# Designing a minibinder against a glutaredoxin domain

The starting design is an 83-residue helical minibinder that rests its third and fourth helices against a eukaryotic glutaredoxin domain-containing protein. All structures and binding changes described here are a model's predictions, not measurements.

Target sequence: MPAVNPAKELVKENKAIIFSATYCPYCRKAKDVLKSTGAKFKIVEVDVEKKGNELRKGLYSLTGRTSVPAVFVHGKFIGGCNDGPGVVPLQKKGKLVPLLKEAGAL

Starting binder sequence: SRRLKERTLRELERERDRYLRTRRIDRRDYEDLLRRIAYEFRGVRDIAESMRGMLRYAEEQGPSSEERYYALIDFYDNLRRNY

The two are predicted to dock like this:
């Protein structure tokens, strides 16, 4: 169980990644903010993934939350849409693009 | 009112905790709670949009899908952390 965390593996494999659900308006907003930067990022829609529940449990192990959106840049959890701190306030403060550049996702 | 919304959020939290503890959900009680939340928060944009998305998703997943319940957890977490 602790030896294999599919969410952790995806976070390690991608410079920027969002765990998302297709029905979630907060996820749609977070994806729009990320797209607006021009960054390359992986999108994982946990509600259509075959092992989506395992991905959510893996997110809980990494962040203390099963919920989406969950955004990671350079292996670090930067929050969701408006929380933890989240891509919206990070973009508003001018901090999102530098994080993406440091990760090489821009 | 704020007091009514807070009481409703605590009720939603209790339903989340019940599911996490028992892995069981009474579908009628769950759906009634969602409808009550949608009504009580009908003037709050993010909540109304999330409720519609969650209900649509739940209808598409069928009666026993664990994914229905994750939609409730997503809703609670995003609502709680943004309010």
């Amino acid at each position: 169980m602790p030896a294999v965390n599919p969410a952790k593996e995806l976070v390690k494999e991608n410079k920027a990644i969002i765990f998302s659900a297709t029905y979630c308006p907060y996820c749609r907003k977070a994806k729009d903010v990320l797209k607006s930067t021009g960054a390359k990022f992986k999108i994982v829609e946990v509600d259509v993934e075959k092992k989506g529940n395992e991905l959510r449990k893996g997110l809980y192990s990494l962040t203390g939350r099963t919920s989406v959106p969950a955004v990671f840049v350079h292996g670090k959890f930067i929050g969701g849409c408006n929380d933890g701190p989240g891509v919206v306030p990070l973009q508003k403060k001018g901090k999102l693009v530098p994080l993406l550049k440091e990760a090489g996702a821009l | 009112s704020r007091r009514l919304k807070e009481r409703t959020l605590r009720e939603l939290e209790r339903e989340r905790d019940r599911y996490l503890r028992t892995r069981r959900i009474d579908r009628r009680d769950y759906e009634d709670l969602l409808r009550r939340i949608a009504y009580e928060f009908r003037g709050v944009r993010d909540i109304a949009e999330s409720m519609r998305g969650m209900l649509r998703y739940a209808e598409e997943q069928g009666p026993s899908s664990e994914e229905r319940y994750y939609a409730l957890i997503d809703f609670y977490d995003n609502l709680r952390r943004n309010y």

On binder helix 3, S50 lies against target P25 and Y57 against target Y23. Helix 4 supplies the rest of the interface. Its E66 and Y70 meet target N53, and A71 touches target Y23. Binder D74 forms a salt bridge with target R56 and hydrogen bonds with target Y23 and the V68 backbone. Farther along, binder D77 meets target S67, N78 meets target Y26 and V68, and R81 lies between target R65 and D83.

Each candidate is made from the current lead, the best design so far, and compared with it. Mutations always refer to the binder.

## Helix 4 at target S67

D77V is predicted to render the binder less potent at binding the target. The aspartate on helix 4 rests against target S67 and hydrogen bonds to it. Valine cannot make that bond and is less suited to a helix, either of which may explain why the model no longer places the binder with confidence. The starting design remains the lead.

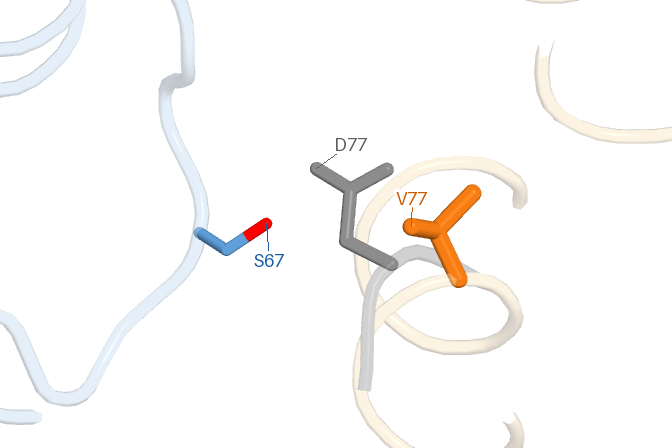
D77V beside target S67, with the old side chain in gray, the new one in orange and target residues in blue. Here and below, any dashes link polar atoms that lie close in one sampled model; the text counts only contacts that most of the models share.

## Helix 3 and the target's Y23 to Y26 patch

According to the structural model, M51L leaves binding essentially unaffected. Neither methionine nor leucine at this helix 3 position keeps a steady contact with the target, so the exchange of similar hydrophobic side chains probably goes unfelt at the interface. It is not carried forward.

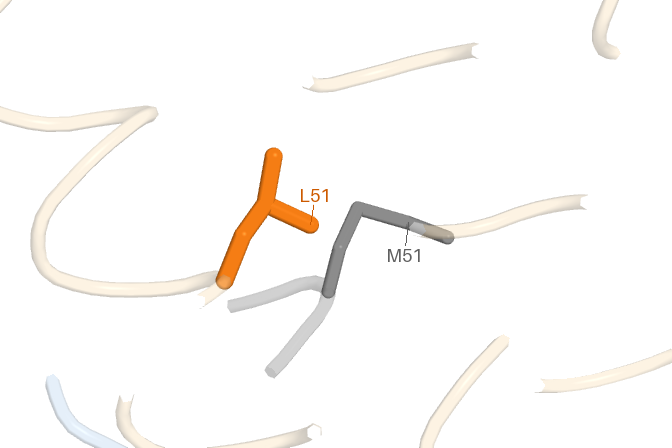
M51L, with no target residue near enough to be drawn.

Checked in silico, E49K with Y57F and E66Q looks like a wash. Position 49 on helix 3 stays clear of the target with either charge. F57 keeps the tyrosine's contact with target Y23 and adds D47, while Q66 preserves the hydrogen bond to target N53. Binder E67 also gains contact with target D47 and a salt bridge to R56. The extra contacts bring no net predicted benefit, and the lead stays.

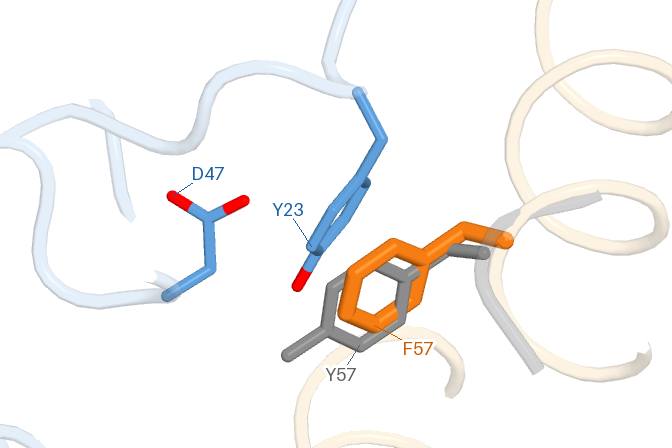
Y57F with target Y23 and D47.

By the model's reckoning, the S50F variant is a far stronger binder than the current lead. Serine reaches only target P25, whereas phenylalanine spreads across Y23, C24, P25 and Y26. A broad nonpolar ring plausibly suits this patch because it can cover the proline and tyrosine rings and shield them from water. Elsewhere, binder E66 gains a salt bridge to target K57, and D74 now packs against target Y23. This candidate becomes the lead.

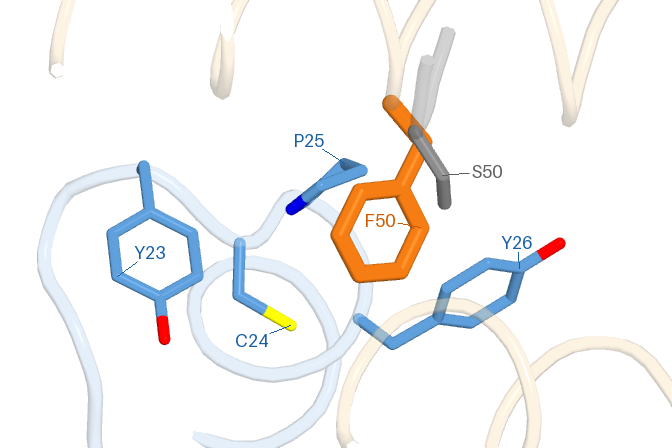
S50F with target Y23, C24, P25 and Y26.

## Around the edges of the interface

R18D together with E67Q is predicted to make the binder far less potent. R18, on helix 1, has no stable target contact, and E67, on helix 4, only grazes target N53. The variant has no dependable bound arrangement, which those sparse contacts do not explain. Both mutations are dropped.

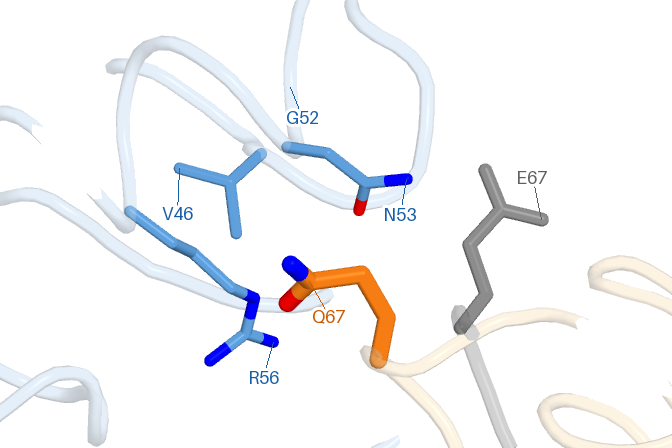
E67Q laid onto the earlier design's pose, with target V46, G52, N53 and R56.

In the structural model, Q61R sharply decreases binding. The helix 3 glutamine makes no lasting contact with the target, yet with the longer, positively charged arginine the binder's placement becomes uncertain. No lost contact accounts for this, and the lead is unchanged.

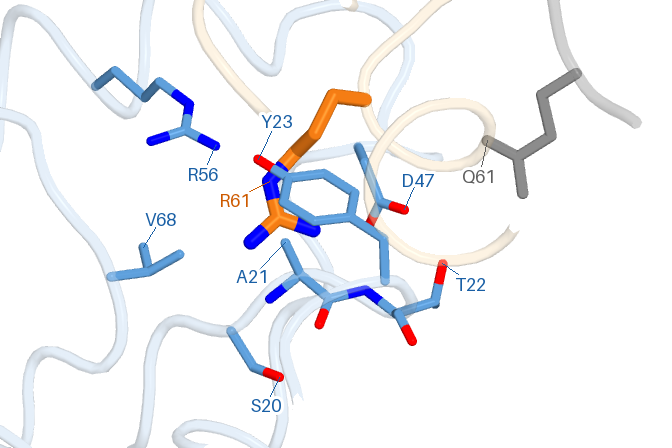
Q61R laid onto the earlier design's pose, with target S20, A21, T22, Y23, D47, R56 and V68.

Evaluated in silico, S64D with L79K looks like a major downgrade. S64, in the loop before helix 4, just brushes target N53, while L79 on helix 4 lies against target Y26. The variant cannot be positioned reliably. Replacing a hydrophobic contact with a charge is a plausible cause, but the loop mutation could also contribute. Neither is kept.

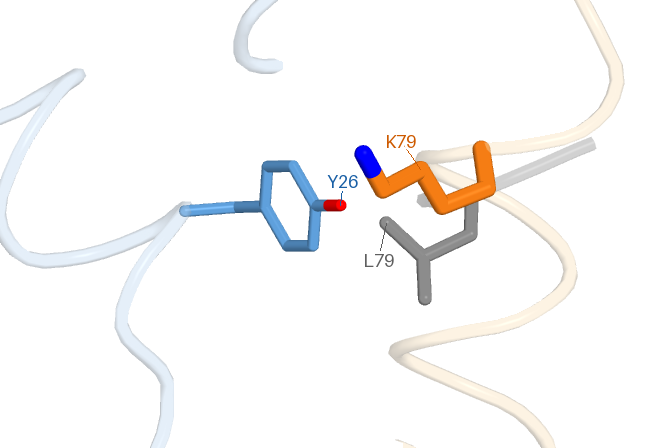
L79K beside target Y26.

## The end of helix 4 at target R65, N82 and D83

The model rates the R81K variant a much weaker binder than the current lead. In the lead, R81 touches target D83 and hydrogen bonds to the backbone of target N82. Lysine keeps the D83 contact but loses the bond, and binder D74 stops packing against target Y23. Positive charge alone is evidently not enough here, perhaps because lysine lacks arginine's reach and flat hydrogen-bonding end. The mutation is set aside.

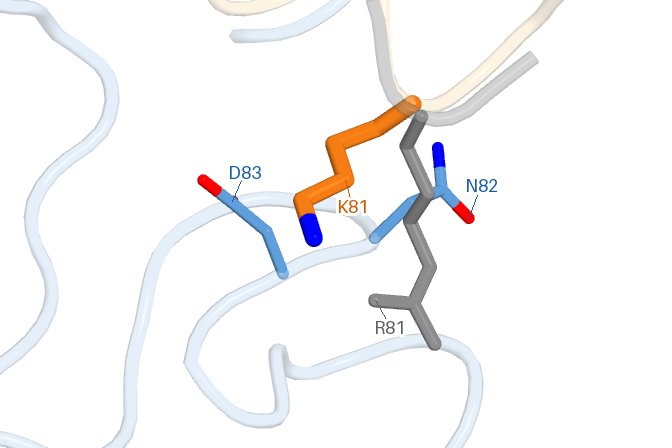
R81K with target N82 and D83.

Combining L20R, Q61R and R81Y renders the binder far more potent in the prediction. Position 20 on helix 1 stays off the target, while R61 gains a contact with target V48. Y81 gives up the backbone bond to target N82, but packs against target R65 and D83 and hydrogen bonds to R65. Tyrosine may suit this site because it offers a flat surface and a polar tip without putting a positive charge beside the target's arginine.

No single mutation can take the credit. Q61R fared badly alone, so either its effect depends on context or its partners outweigh it. All three enter the new lead.

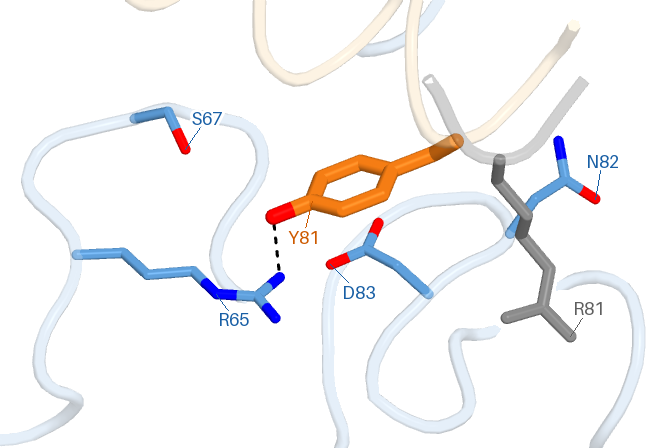
R81Y with target R65, S67, N82 and D83.

## Positions 50 and 81 and their neighbors

According to the model, F50T greatly decreases binding. Of the four target residues under the phenylalanine, threonine reaches only P25. Nearby, binder D46 loses its packing and hydrogen bond with target Y26, and E49 loses target P25. A new contact between binder N82 and target N82 does not compensate. The ring seems to help seat this whole stretch of helix 3, and F50 stays.

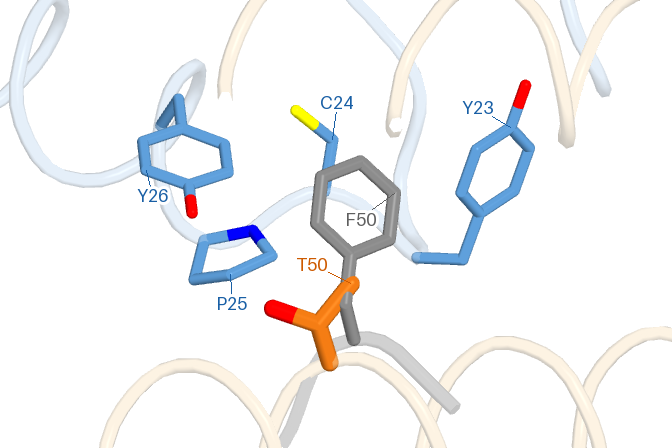
F50T with target Y23, C24, P25 and Y26.

Checked computationally, E66V with Y81F looks like a steep downgrade. E66 hydrogen bonds to target N53 and pairs with K57, while Y81 hydrogen bonds to target R65. Neither nonpolar replacement can make those interactions, and the model finds no convincing placement. Losing polar contacts at both ends of helix 4 is a likely reason, though the two effects cannot be separated. The lead stands.

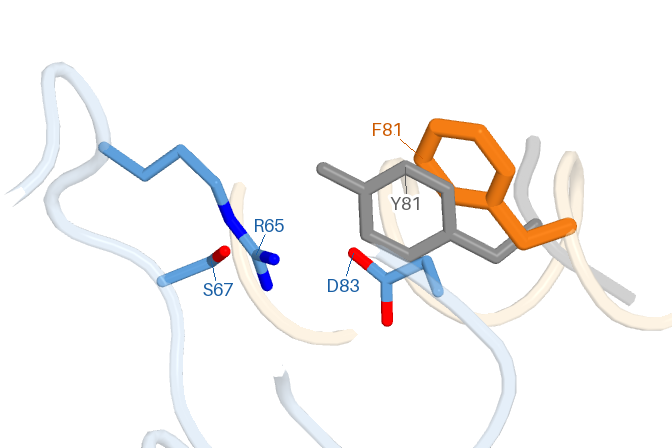
Y81F with target R65, S67 and D83.

By the model's estimate, the F50S and Y81R variant, which restores two starting residues, binds far more weakly than the current lead. S50 touches only target P25, and binder D46 no longer packs on target Y26. R81 makes a salt bridge with target D83 and a hydrogen bond to S67, but brings like charge close to target R65. Binder N82 also gains contact with target N82. These additions apparently fail to offset the lost coverage and possible repulsion, and neither reversion is kept.

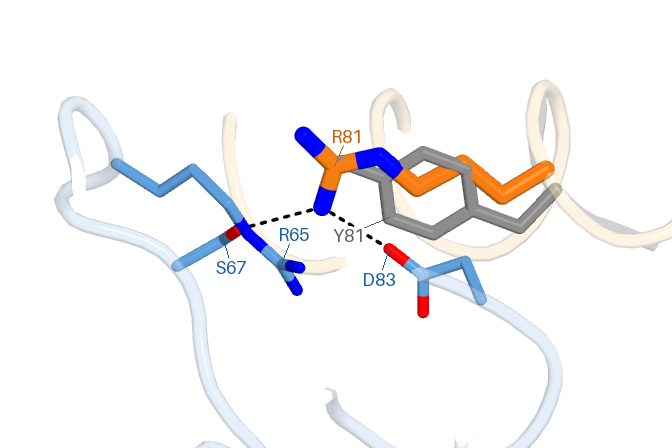
Y81R with target R65, S67 and D83.

F50L with N82D is expected to leave the binder much less potent. In the lead, binder N82 on helix 4 lies against target Y26 and hydrogen bonds to target N82. Aspartate cannot donate a hydrogen bond and adds negative charge near target D83, while leucine offers less surface than F50 to the Y23 to Y26 patch. Either could explain why the complex is no longer predicted with confidence. Both are discarded.

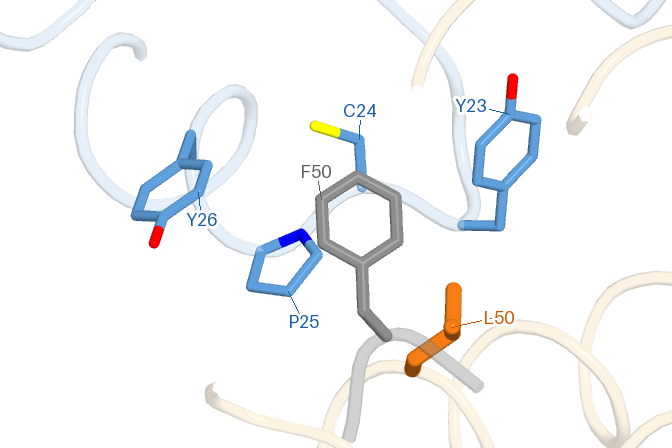
F50L with target Y23, C24, P25 and Y26.

## The residues around target Y23

According to the structural model, F50Q with Y57L and A71V leaves binding about the same. Q50 reaches only target P25. L57 keeps target Y23 but loses D47, and V71 touches Y23 as alanine did. Binder E49 also loses target P25, and N78 loses its bond to the target V68 backbone.

The contacts do not explain why these losses are tolerated. Leucine and valine may compensate around target Y23, but no candidate isolates them. F50 is thus not indispensable in every setting, although it remains in the unchanged lead.

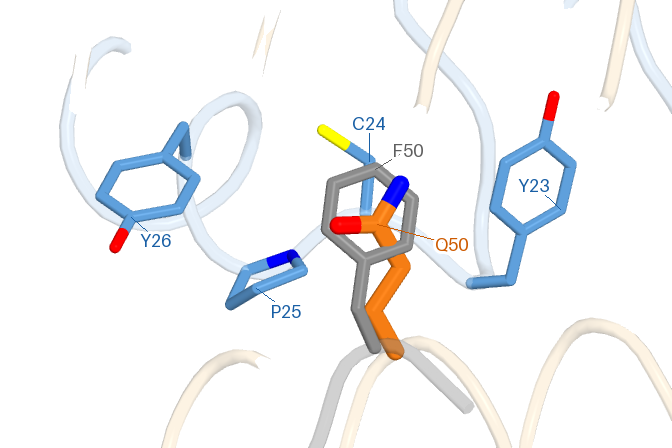
F50Q with target Y23, C24, P25 and Y26.

Tested in silico, D17E with Y57S looks like an upgrade. Position 17 on helix 1 makes no steady target contact before or after. Where Y57 lay against target Y23 and D47, serine only skims Y23. Binder N82 gains a hydrogen bond to the backbone of target N82, but binder D46 and Y81 lose their bonds to target Y26 and R65, and E49 leaves target P25. A smaller residue at 57 might let the helices settle differently, though the contacts give no clear explanation and D17E may contribute. Both mutations pass into the new lead.

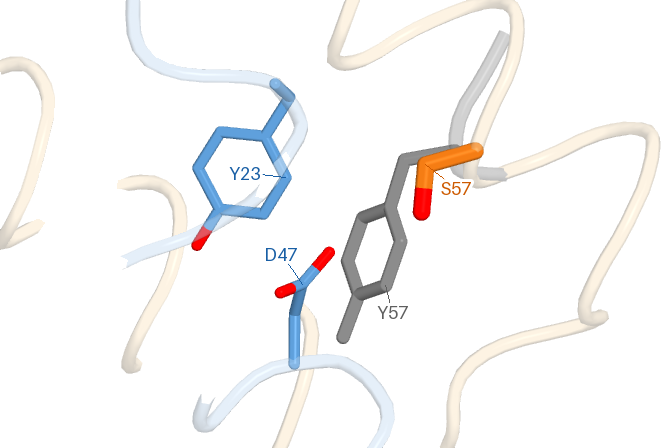
Y57S with target Y23 and D47.

## Helix 4 at target N53, K57 and T66

By the model's reckoning, the variant with E66Q and I73T is about as good a binder as the current lead. Q66 retains the packing and hydrogen bond with target N53 but loses the salt bridge to K57. Position 73 only brushes target T66 and S67 with either side chain. This suggests that hydrogen bonding matters more than charge at 66, and the lead stays as it is.

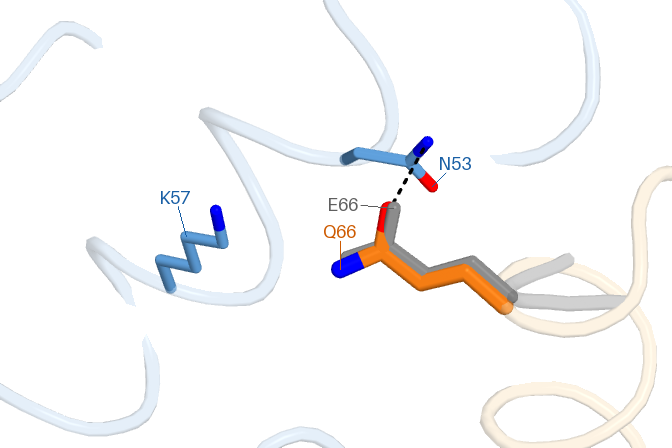
E66Q with target N53 and K57.

## What this target wants from a binder

The best design overall carries D17E, L20R, S50F, Y57S, Q61R and R81Y. It is predicted to bind far better than the start, with a confidently modelled interface.

Final binder sequence: SRRLKERTLRELERERERYRRTRRIDRRDYEDLLRRIAYEFRGVRDIAEFMRGMLRSAEERGPSSEERYYALIDFYDNLRYNY

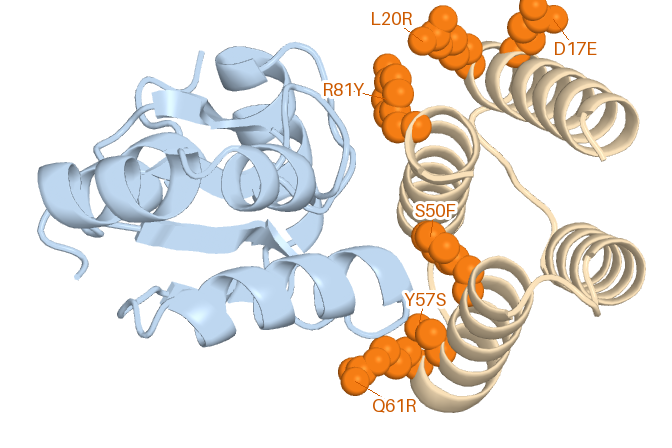
The final complex, with the target in pale blue, the binder in pale orange and side chains that differ from the start as orange spheres.

On helix 3, the predictions favor a broad aromatic side chain at binder position 50, covering target Y23 through Y26. This is the one gain traced to a single mutation. In the final model, binder D46 and E49 flank it with salt bridges to target K29 and R28, while M54 touches target Y23 and R61 touches V48. Position 57 need not be large.

On helix 4, they favor polar side chains matched to target partners: glutamate or glutamine at 66 for target N53, aspartate at 77 for target S67, and asparagine at 82 for target Y26 and N82. Tyrosine at 81, against target D83, is favored too, though it arrived with other mutations. Binder Y70, D74 and N78 hold the middle of the interface, but were never varied.

The predictions argue against serine or threonine at 50, valine at 77 and lysine at 81. With less certainty, because they were tried only in pairs, they also discourage leucine at 50, valine at 66, phenylalanine at 81, lysine at 79 and aspartate at 82.